# A nanobody against dUTPase: the interface, mutation by mutation

Target, deoxyuridine 5'-triphosphate nucleotidohydrolase (dUTPase): MKVKIINRSDFELPKYETSQSAGVDLKANIKEPIHLESLERCLVKTGLFIELPFGVEAQVRPRSGLALKKGITVLNSPGTIDADYRGEIGVILVNLSKETFTINSGDRIAQLVLAQHEQAEWQEEDTLTETQRGEGGFGSTGQ

Starting nanobody: QVQLQESGGGLVQAGGSLRLSCAASGNSDLLYIMGWYRQAPGKEREFVAAINREGLAAYADSVKGRFTISRDNAKNTVYLQMNSLKPEDTAVYYCASLVIGYWGQGTQVTVSS

Folding the sequences together gives this model.
């Protein structure tokens, strides 16, 4: 799909690695290296601004290799960027390891994944179809 | 490749406690970092807590000191002990894999004043 983008970073636009890739890598766009201590978090700017089509959201997700091998993950994951958001794409990183992690400008720090979302058109009913599970939990009151 | 099932939500009075559970299955590497997020009506989904396989945990400032995340690696289960609950804690709580950015279906927590 076509997505408008403003690139104020020092890097080329993000690319899908293959025709089957679900997301693109986001790169840190920062003036100085960030030294992220154990259990600390930081906001890392990307220099990217997007305009999503209606009914499309963008999700910031961790890079699984970075999370597994270095304990670095994304706090605003699985956060969403809505179609009306025009601010800079930022990545909130946290260090869930005992070692300091250094973030340099241009490092691939997260993924951006586009997804279509659905909005319900409610059909108000007096009854619902029964299932084998029935009415689990607290949903029985007020009916 | 990951399945997450939350349980333990419910209605509780302010000042009360609840313990949420998340039964997880799938590739063990994808379960290395697990966490909890929550979403209140009309608000964005927000981070609550995360824990790695070794037990190192991080918390949102709003819950630090009141909530404790833990895990039982033998059972592939992650817990959220919620104490001193406030009406502001009312939300759908989601278990998540923070290795791949995947979350479960959620469990409702309602804190009455």
């Amino acid at each position: 799909m076509k997505v408008k983008i403003i690139n104020r970073s020092d890097f080329e636009l993000p690319k899908y690695e293959t025709s089957q890739s679900a997301g693109v890598d986001l790169k840190a766009n920062i003036k100085e290296p960030i030294h992220l201590e154990s259990l600390e978090r930081c906001l890392v700017k990307t220099g990217l601004f997007i305009e999503l089509p209606f009914g499309v959201e963008a999700q910031v997700r961790p890079r699984s290799g970075l999370a597994l091998k270095k304990g670095i993950t994304v706090l605003n994951s699985p956060g969403t960027i809505d179609a009306d958001y025009r601010g800079e794409i930022g990545v909130i990183l946290v260090n869930l390891s005992k070692e300091t992690f250094t973030i340099n400008s241009g490092d691939r720090i997260a993924q951006l994944v586009l997804a279509q979302h659905e909005q319900a058109e409610w059909q108000e009913e007096d009854t619902l179809t029964e299932t084998q599970r029935g009415e689990g939990g607290f949903g029985s009151t007020g009916q | 490749q990951v399945q997450l099932q939350e349980s333990g939500g419910g209605l509780v009075q302010a000042g009360g406690s609840l313990r949420l559970s998340c039964a997880a299955s799938g590739n063990s590497d994808l379960l290395y970092i697990m966490g909890w997020y929550r979403q209140a009506p009309g608000k964005e989904r927000e981070f609550v807590a995360a824990i790695n396989r070794e037990g190192l945990a991080a918390y949102a400032d709003s819950v630090k000191g009141r909530f404790t995340i833990s895990r039982d690696n033998a059972k592939n289960t992650v817990y959220l002990q919620m104490n001193s609950l406030k009406p502001e804690d009312t939300a759908v709580y989601y278990c998540a894999s923070l290795v791949i950015g995947y979350w479960g279906q959620g469990t409702q927590v309602t804190v009455s004043s």

The site combines a helix (S64, A67, L68), strands (including L39, T73 and V94) and loops (including L75 to P78 and L96 to K98). The binder meets it with all three CDRs and part of its framework. Numbering is sequential along each chain rather than by an antibody scheme.

All structures and binding effects here come from computation, not experiment. Each step mutates the binder and is compared with the baseline, the best design so far.

## The helix and the T73 strand

The first step is D29F/Y32F/L98R. Binder D29 and Y32 rest on target L68, while binder L98 lies against target T73 and hydrogen-bonds to it through its own backbone. Swap these in and the predicted binding is far weaker. No reliable pose emerges. A charged arginine may suit the snug position beside T73 poorly, but the CDR1 mutations could also be responsible.

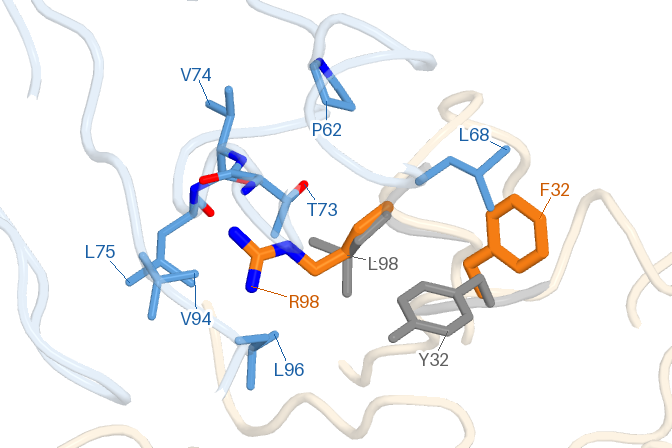
L98R and Y32F laid onto the earlier pose near target L68 and T73, with old side chains gray, new ones orange and target residues blue. In every panel, a dashed line is a polar contact in that particular model; the text goes by what most predictions agree on, which may be fewer bonds.

## The L96 patch and the R61 region

In A57V/G101H, binder A57 only grazes target L39 and L96, and binder G101 only grazes target R61, P62, S77 and P78. Given this pair, the model would expect greatly diminished binding. The variant cannot be placed with confidence, so contacts offer no explanation.

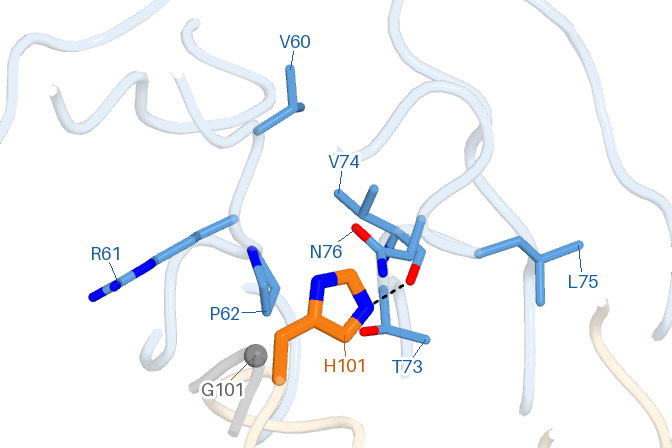
G101H near target R61, P62 and N76.

Next comes A58D/L98R. Binder A58 sits at the edge of target L39 and L96, and binder L98 holds target T73. This variant is predicted to bind far worse, and its pose is uncertain. Both mutations put charge where a nonpolar side chain was, and shedding water from an unpaired charge may be too costly.

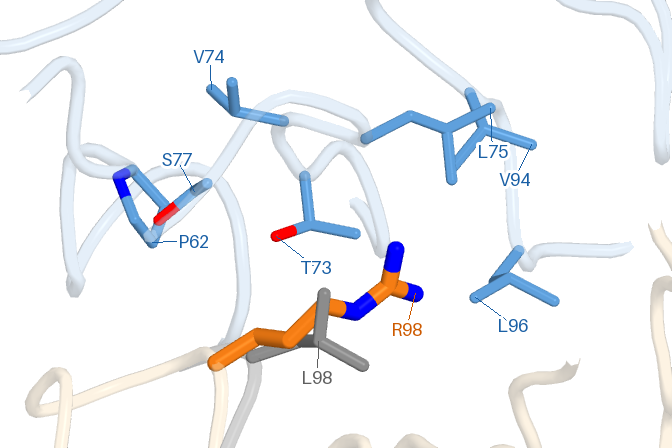
L98R laid onto the earlier pose, near target T73, L75 and V94.

A58V/G101Y changes two light contacts: binder A58 by target L39 and L96, and binder G101 by target R61, P62, S77 and P78. The variant is predicted to be affinity-enhancing and becomes the baseline. V58 packs against target L39, V94 and L96, and Y101 against target Q59, R61 and P78. Valine plausibly fills out a hydrophobic patch, while the ring offers a flat face to long polar side chains; neither can be credited alone.

The framework contacts shift too. Binder R45 gains a backbone hydrogen bond to target S77 and packing on P78, while binder Y37 loses its S77 contacts and its packing on L75.

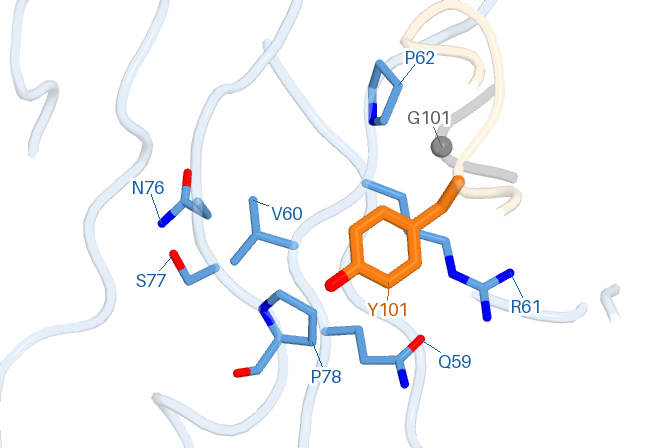
G101Y near target Q59, R61 and P78.

## CDR2 and CDR3 along the site

In E54D/V99T, binder E54 has no lasting target contact, and binder V99 sits on target S64 and A67. The pair is computed to be unfavorable for binding. D54 also makes no lasting contact, T99 keeps only A67, and binder R45 loses its bond to target S77. Trading a methyl for a hydroxyl may loosen the helix contact in this background.

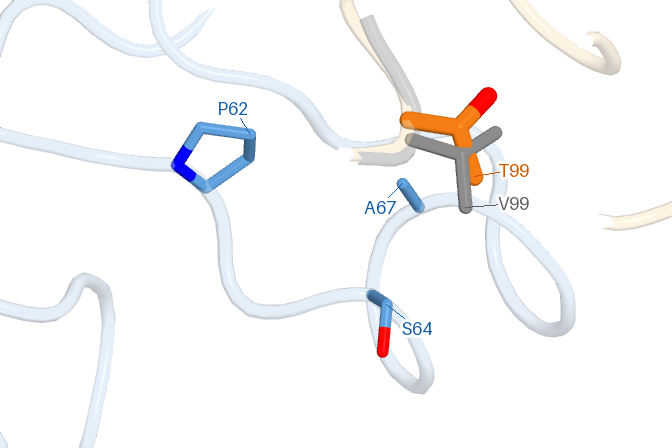
V99T near target P62, S64 and A67.

N52T/L56I/Y101F follows. Binder N52 hydrogen-bonds to the backbone of target L96, binder L56 covers target L96, S97 and K98, and binder Y101 meets target Q59, R61 and P78. The predicted consequence for complex formation is a large loss. T52 touches L96 without the hydrogen bond, I56 keeps leucine's partners, and F101 shifts to target R61, P62 and V74. Binder V58 also loses target L39. The missing bond and the displaced ring are both plausible causes.

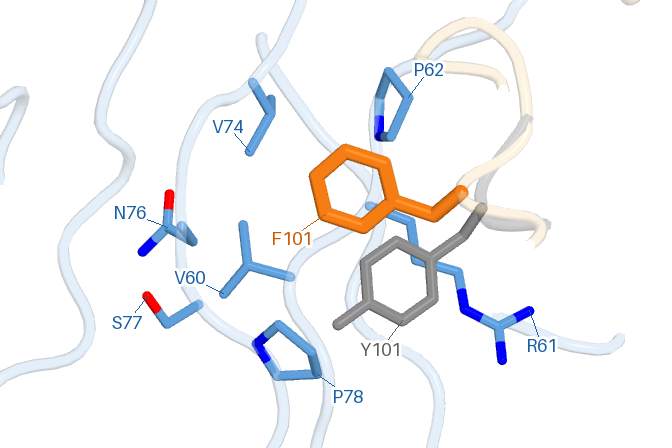
Y101F near target R61, P62 and V74.

I33V/V99A shortens binder I33, which touches target A67, G71 and T73, and binder V99, which touches target S64 and A67. With these swapped in, the model gives a much weaker binder and no dependable pose. The target's small side chains here probably leave it to the binder to fill the space.

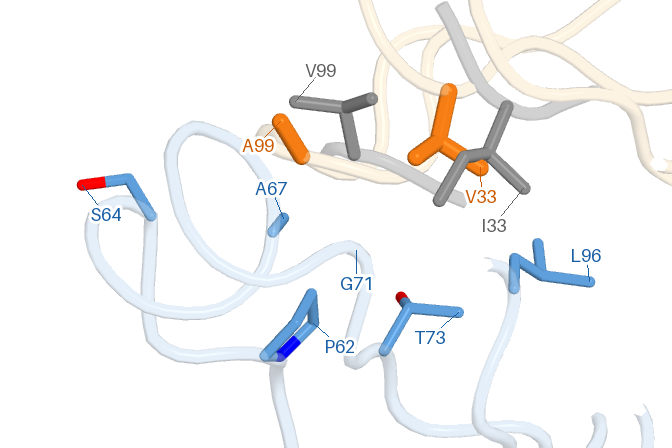
I33V and V99A near target S64, A67, G71 and T73.

V58A/Y101W alters binder V58, on target L39, V94 and L96, and binder Y101, on target Q59, R61 and P78. Given these mutations, expected binding drops sharply. A58 only skims the patch, while W101 keeps tyrosine's partners and adds target S77. Lost hydrophobic packing is a likely contributor, though the larger ring may carry its own cost.

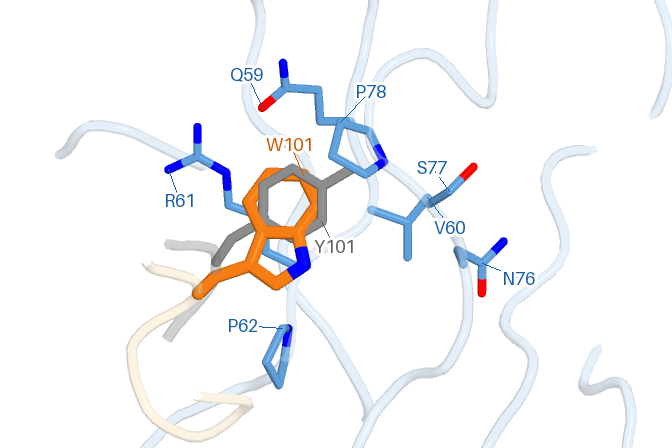
Y101W near target Q59, R61, S77 and P78.

E54D/V99T/Y101W combines binder E54, which has no stable contact, with V99 on target S64 and A67 and Y101 on target Q59, R61 and P78. This variant binds far worse in the prediction, with no trustworthy pose. E54D/V99T alone costs less, which suggests that tryptophan adds a penalty in this background.

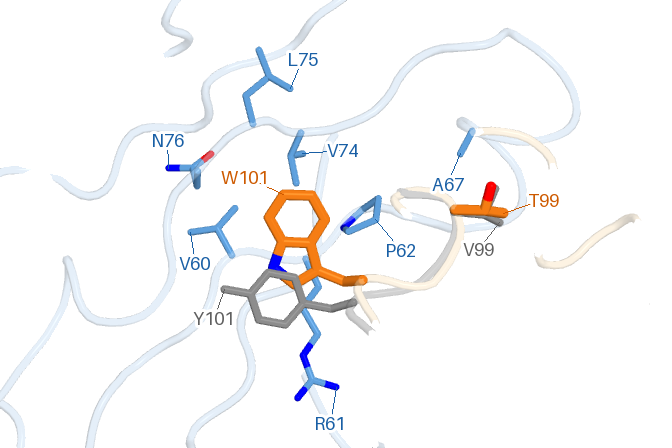
Y101W and V99T laid onto the earlier pose, near target R61, P62 and A67.

V99N/Y101F again changes the binder's contacts with target S64 and A67 and with target Q59, R61 and P78. It is classed by the prediction as strongly affinity-lowering, and the pose is unresolved. Asparagine lacks valine's compact branched shape and phenylalanine lacks tyrosine's hydroxyl; either could matter.

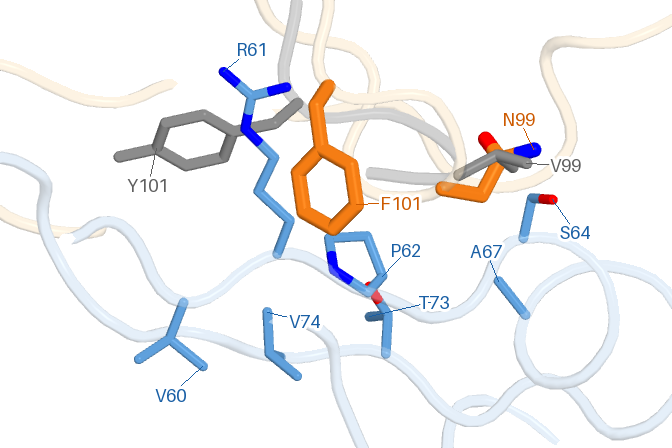
Y101F and V99N laid onto the earlier pose, near target R61, S64 and A67.

## CDR1 and the helix

In L30E/L31F/V99T, binder L30 and L31 make no lasting target contact, and binder V99 rests on target S64 and A67. The combination is modelled as favorable for binding and becomes the baseline. E30 and F31 still lack lasting contacts, T99 only brushes target P62, S64, A67 and L68, and binder Y101 loses target P78. The contacts do not explain the gain. Since V99T also appears in weaker variants, an indirect effect on CDR1 shape is possible.

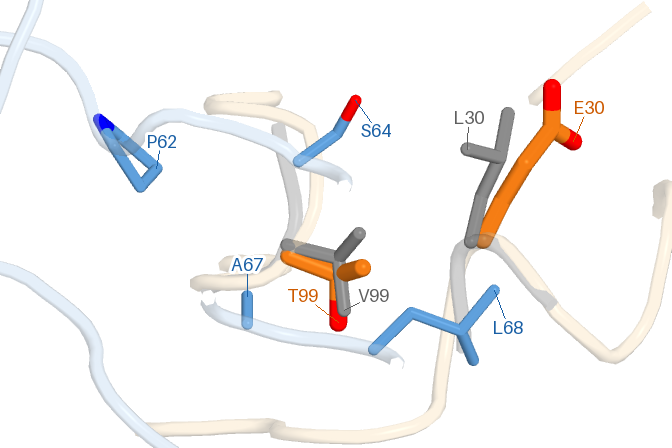
V99T and L30E, with target P62, S64, A67 and L68.

I33L/T99S changes binder I33, set against target A67, G71, T73 and L96, and binder T99, lightly touching target P62 and the helix. Its computed effect on complex formation is a large loss, with no credible pose. Both mutations remove a branch next to the backbone, which may help shape these loops.

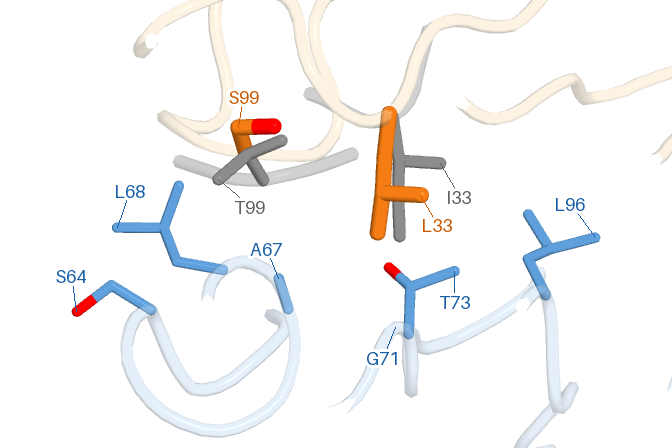
I33L and T99S near target S64, A67, G71 and T73.

S28K/E54D involves two binder residues without lasting target contacts. Swap them in and the design is predicted to bind about like the baseline, which is retained. Neither K28 nor D54 engages the target, which probably explains the tolerance. This also points toward V99T as the cost in E54D/V99T, although the backgrounds differ.

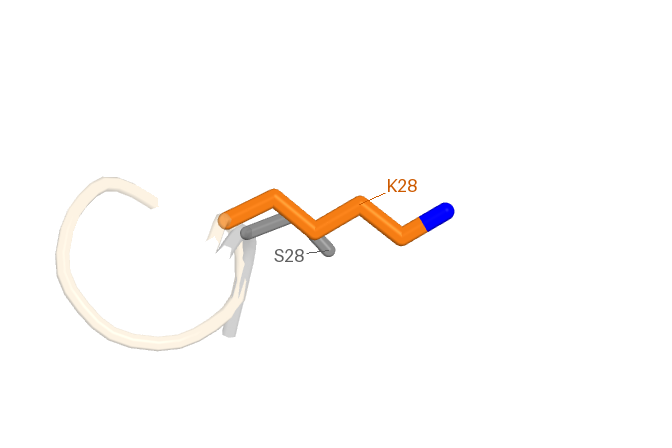
S28K, with no target residue close enough to be drawn.

D29S/Y32S/A50S replaces binder D29 and Y32, both on target L68, and binder A50, just reaching target L96. Given these serines, the model expects far poorer binding. The pose changes: S29 grazes target R41, S32 packs against target E40, and S50 has no lasting contact. Removing the side chains that cover L68 may release CDR1 from the helix.

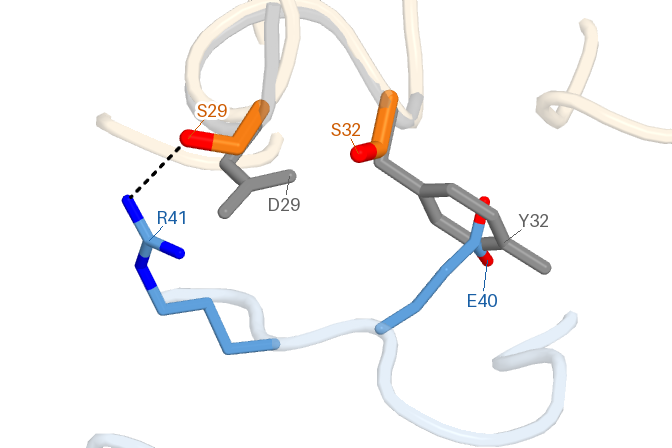
Y32S and D29S near target E40 and R41, with the old binder laid onto the new pose.

## The strands and their flanking loops

In A57I/L98F/Y101D, binder A57 skims target L39 and L96, binder L98 holds target T73, and binder Y101 now lies on target Q59, R61 and P62. The variant is expected to bind far worse and has no convincing pose. Aspartate could in principle pair with R61, but it gives up the ring's surface, and the added bulk at 57 and 98 may not fit.

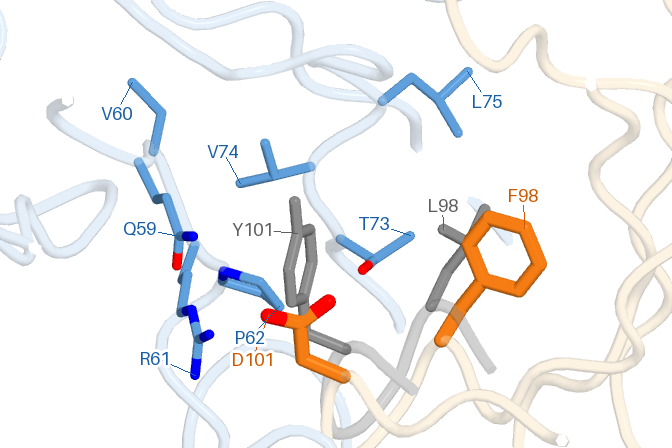
Y101D and L98F near target Q59, R61 and T73.

Y32I/I33P/L56Y changes binder Y32 on target L68, binder I33 on target A67, G71, T73 and L96, and binder L56 on target L39 and L96 to K98. It is predicted to be strongly affinity-lowering, again without a reliable pose. Proline removes a backbone hydrogen-bond donor and may distort CDR1, though the other mutations also disturb established packing.

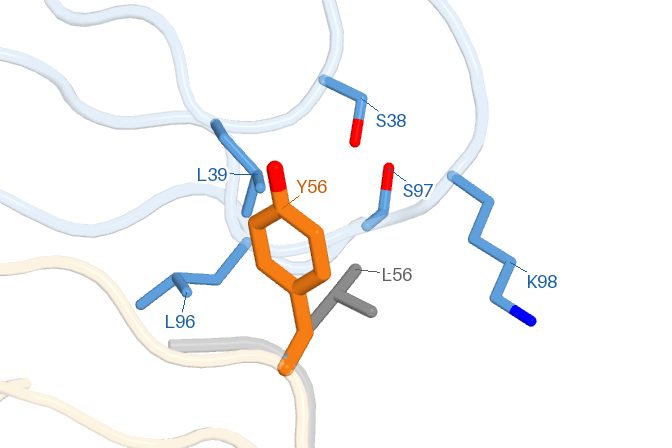
L56Y laid onto the earlier pose, near target L39, L96, S97 and K98.

## What the target wants

The best design carries L30E/L31F/A58V/V99T/G101Y. It is predicted to bind far better than the starting nanobody, with a confidently modelled interface.

Its sequence: QVQLQESGGGLVQAGGSLRLSCAASGNSDEFYIMGWYRQAPGKEREFVAAINREGLAVYADSVKGRFTISRDNAKNTVYLQMNSLKPEDTAVYYCASLTIYYWGQGTQVTVSS

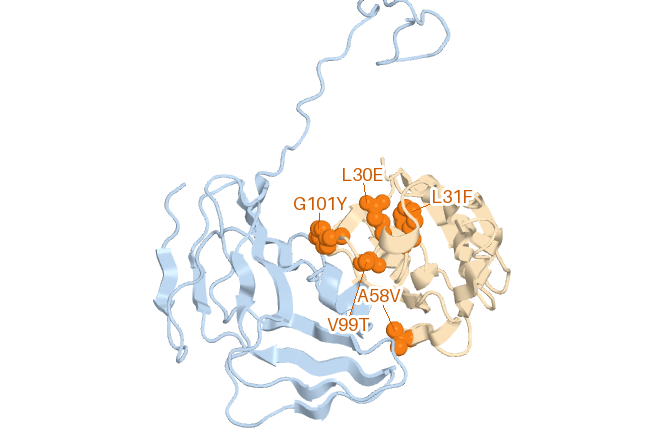
The whole final complex, target pale blue and binder pale orange, with side chains that differ from the start as orange spheres.

The predictions favor nonpolar side chains over the target's L39, V94 and L96 patch, supplied by binder L56 and V58, and tyrosine at binder 101 against target Q59, R61 and P62. They favor keeping binder D29 and Y32 on target L68, I33 between the helix and T73, L98 on T73, and a small branched valine or threonine at 99. Binder F47 and W103 add aromatic packing on target L75 and P78.

The modelled hydrogen bonds all involve backbone. Binder Y37 and N52 reach the main chain of target L75 and L96, while the backbones of binder R45, Y59 and L98 bond to target S77, R41 and T73.

The predictions disfavor variants with charge at binder 58 or 98, more bulk at 57, smaller side chains at 29 and 32, or replacements for I33 and Y101. Binder 28 and 54 appear tolerant, and E30 and F31 are worth keeping despite their unexplained role. Because every step combines mutations, these single-position preferences remain inferences.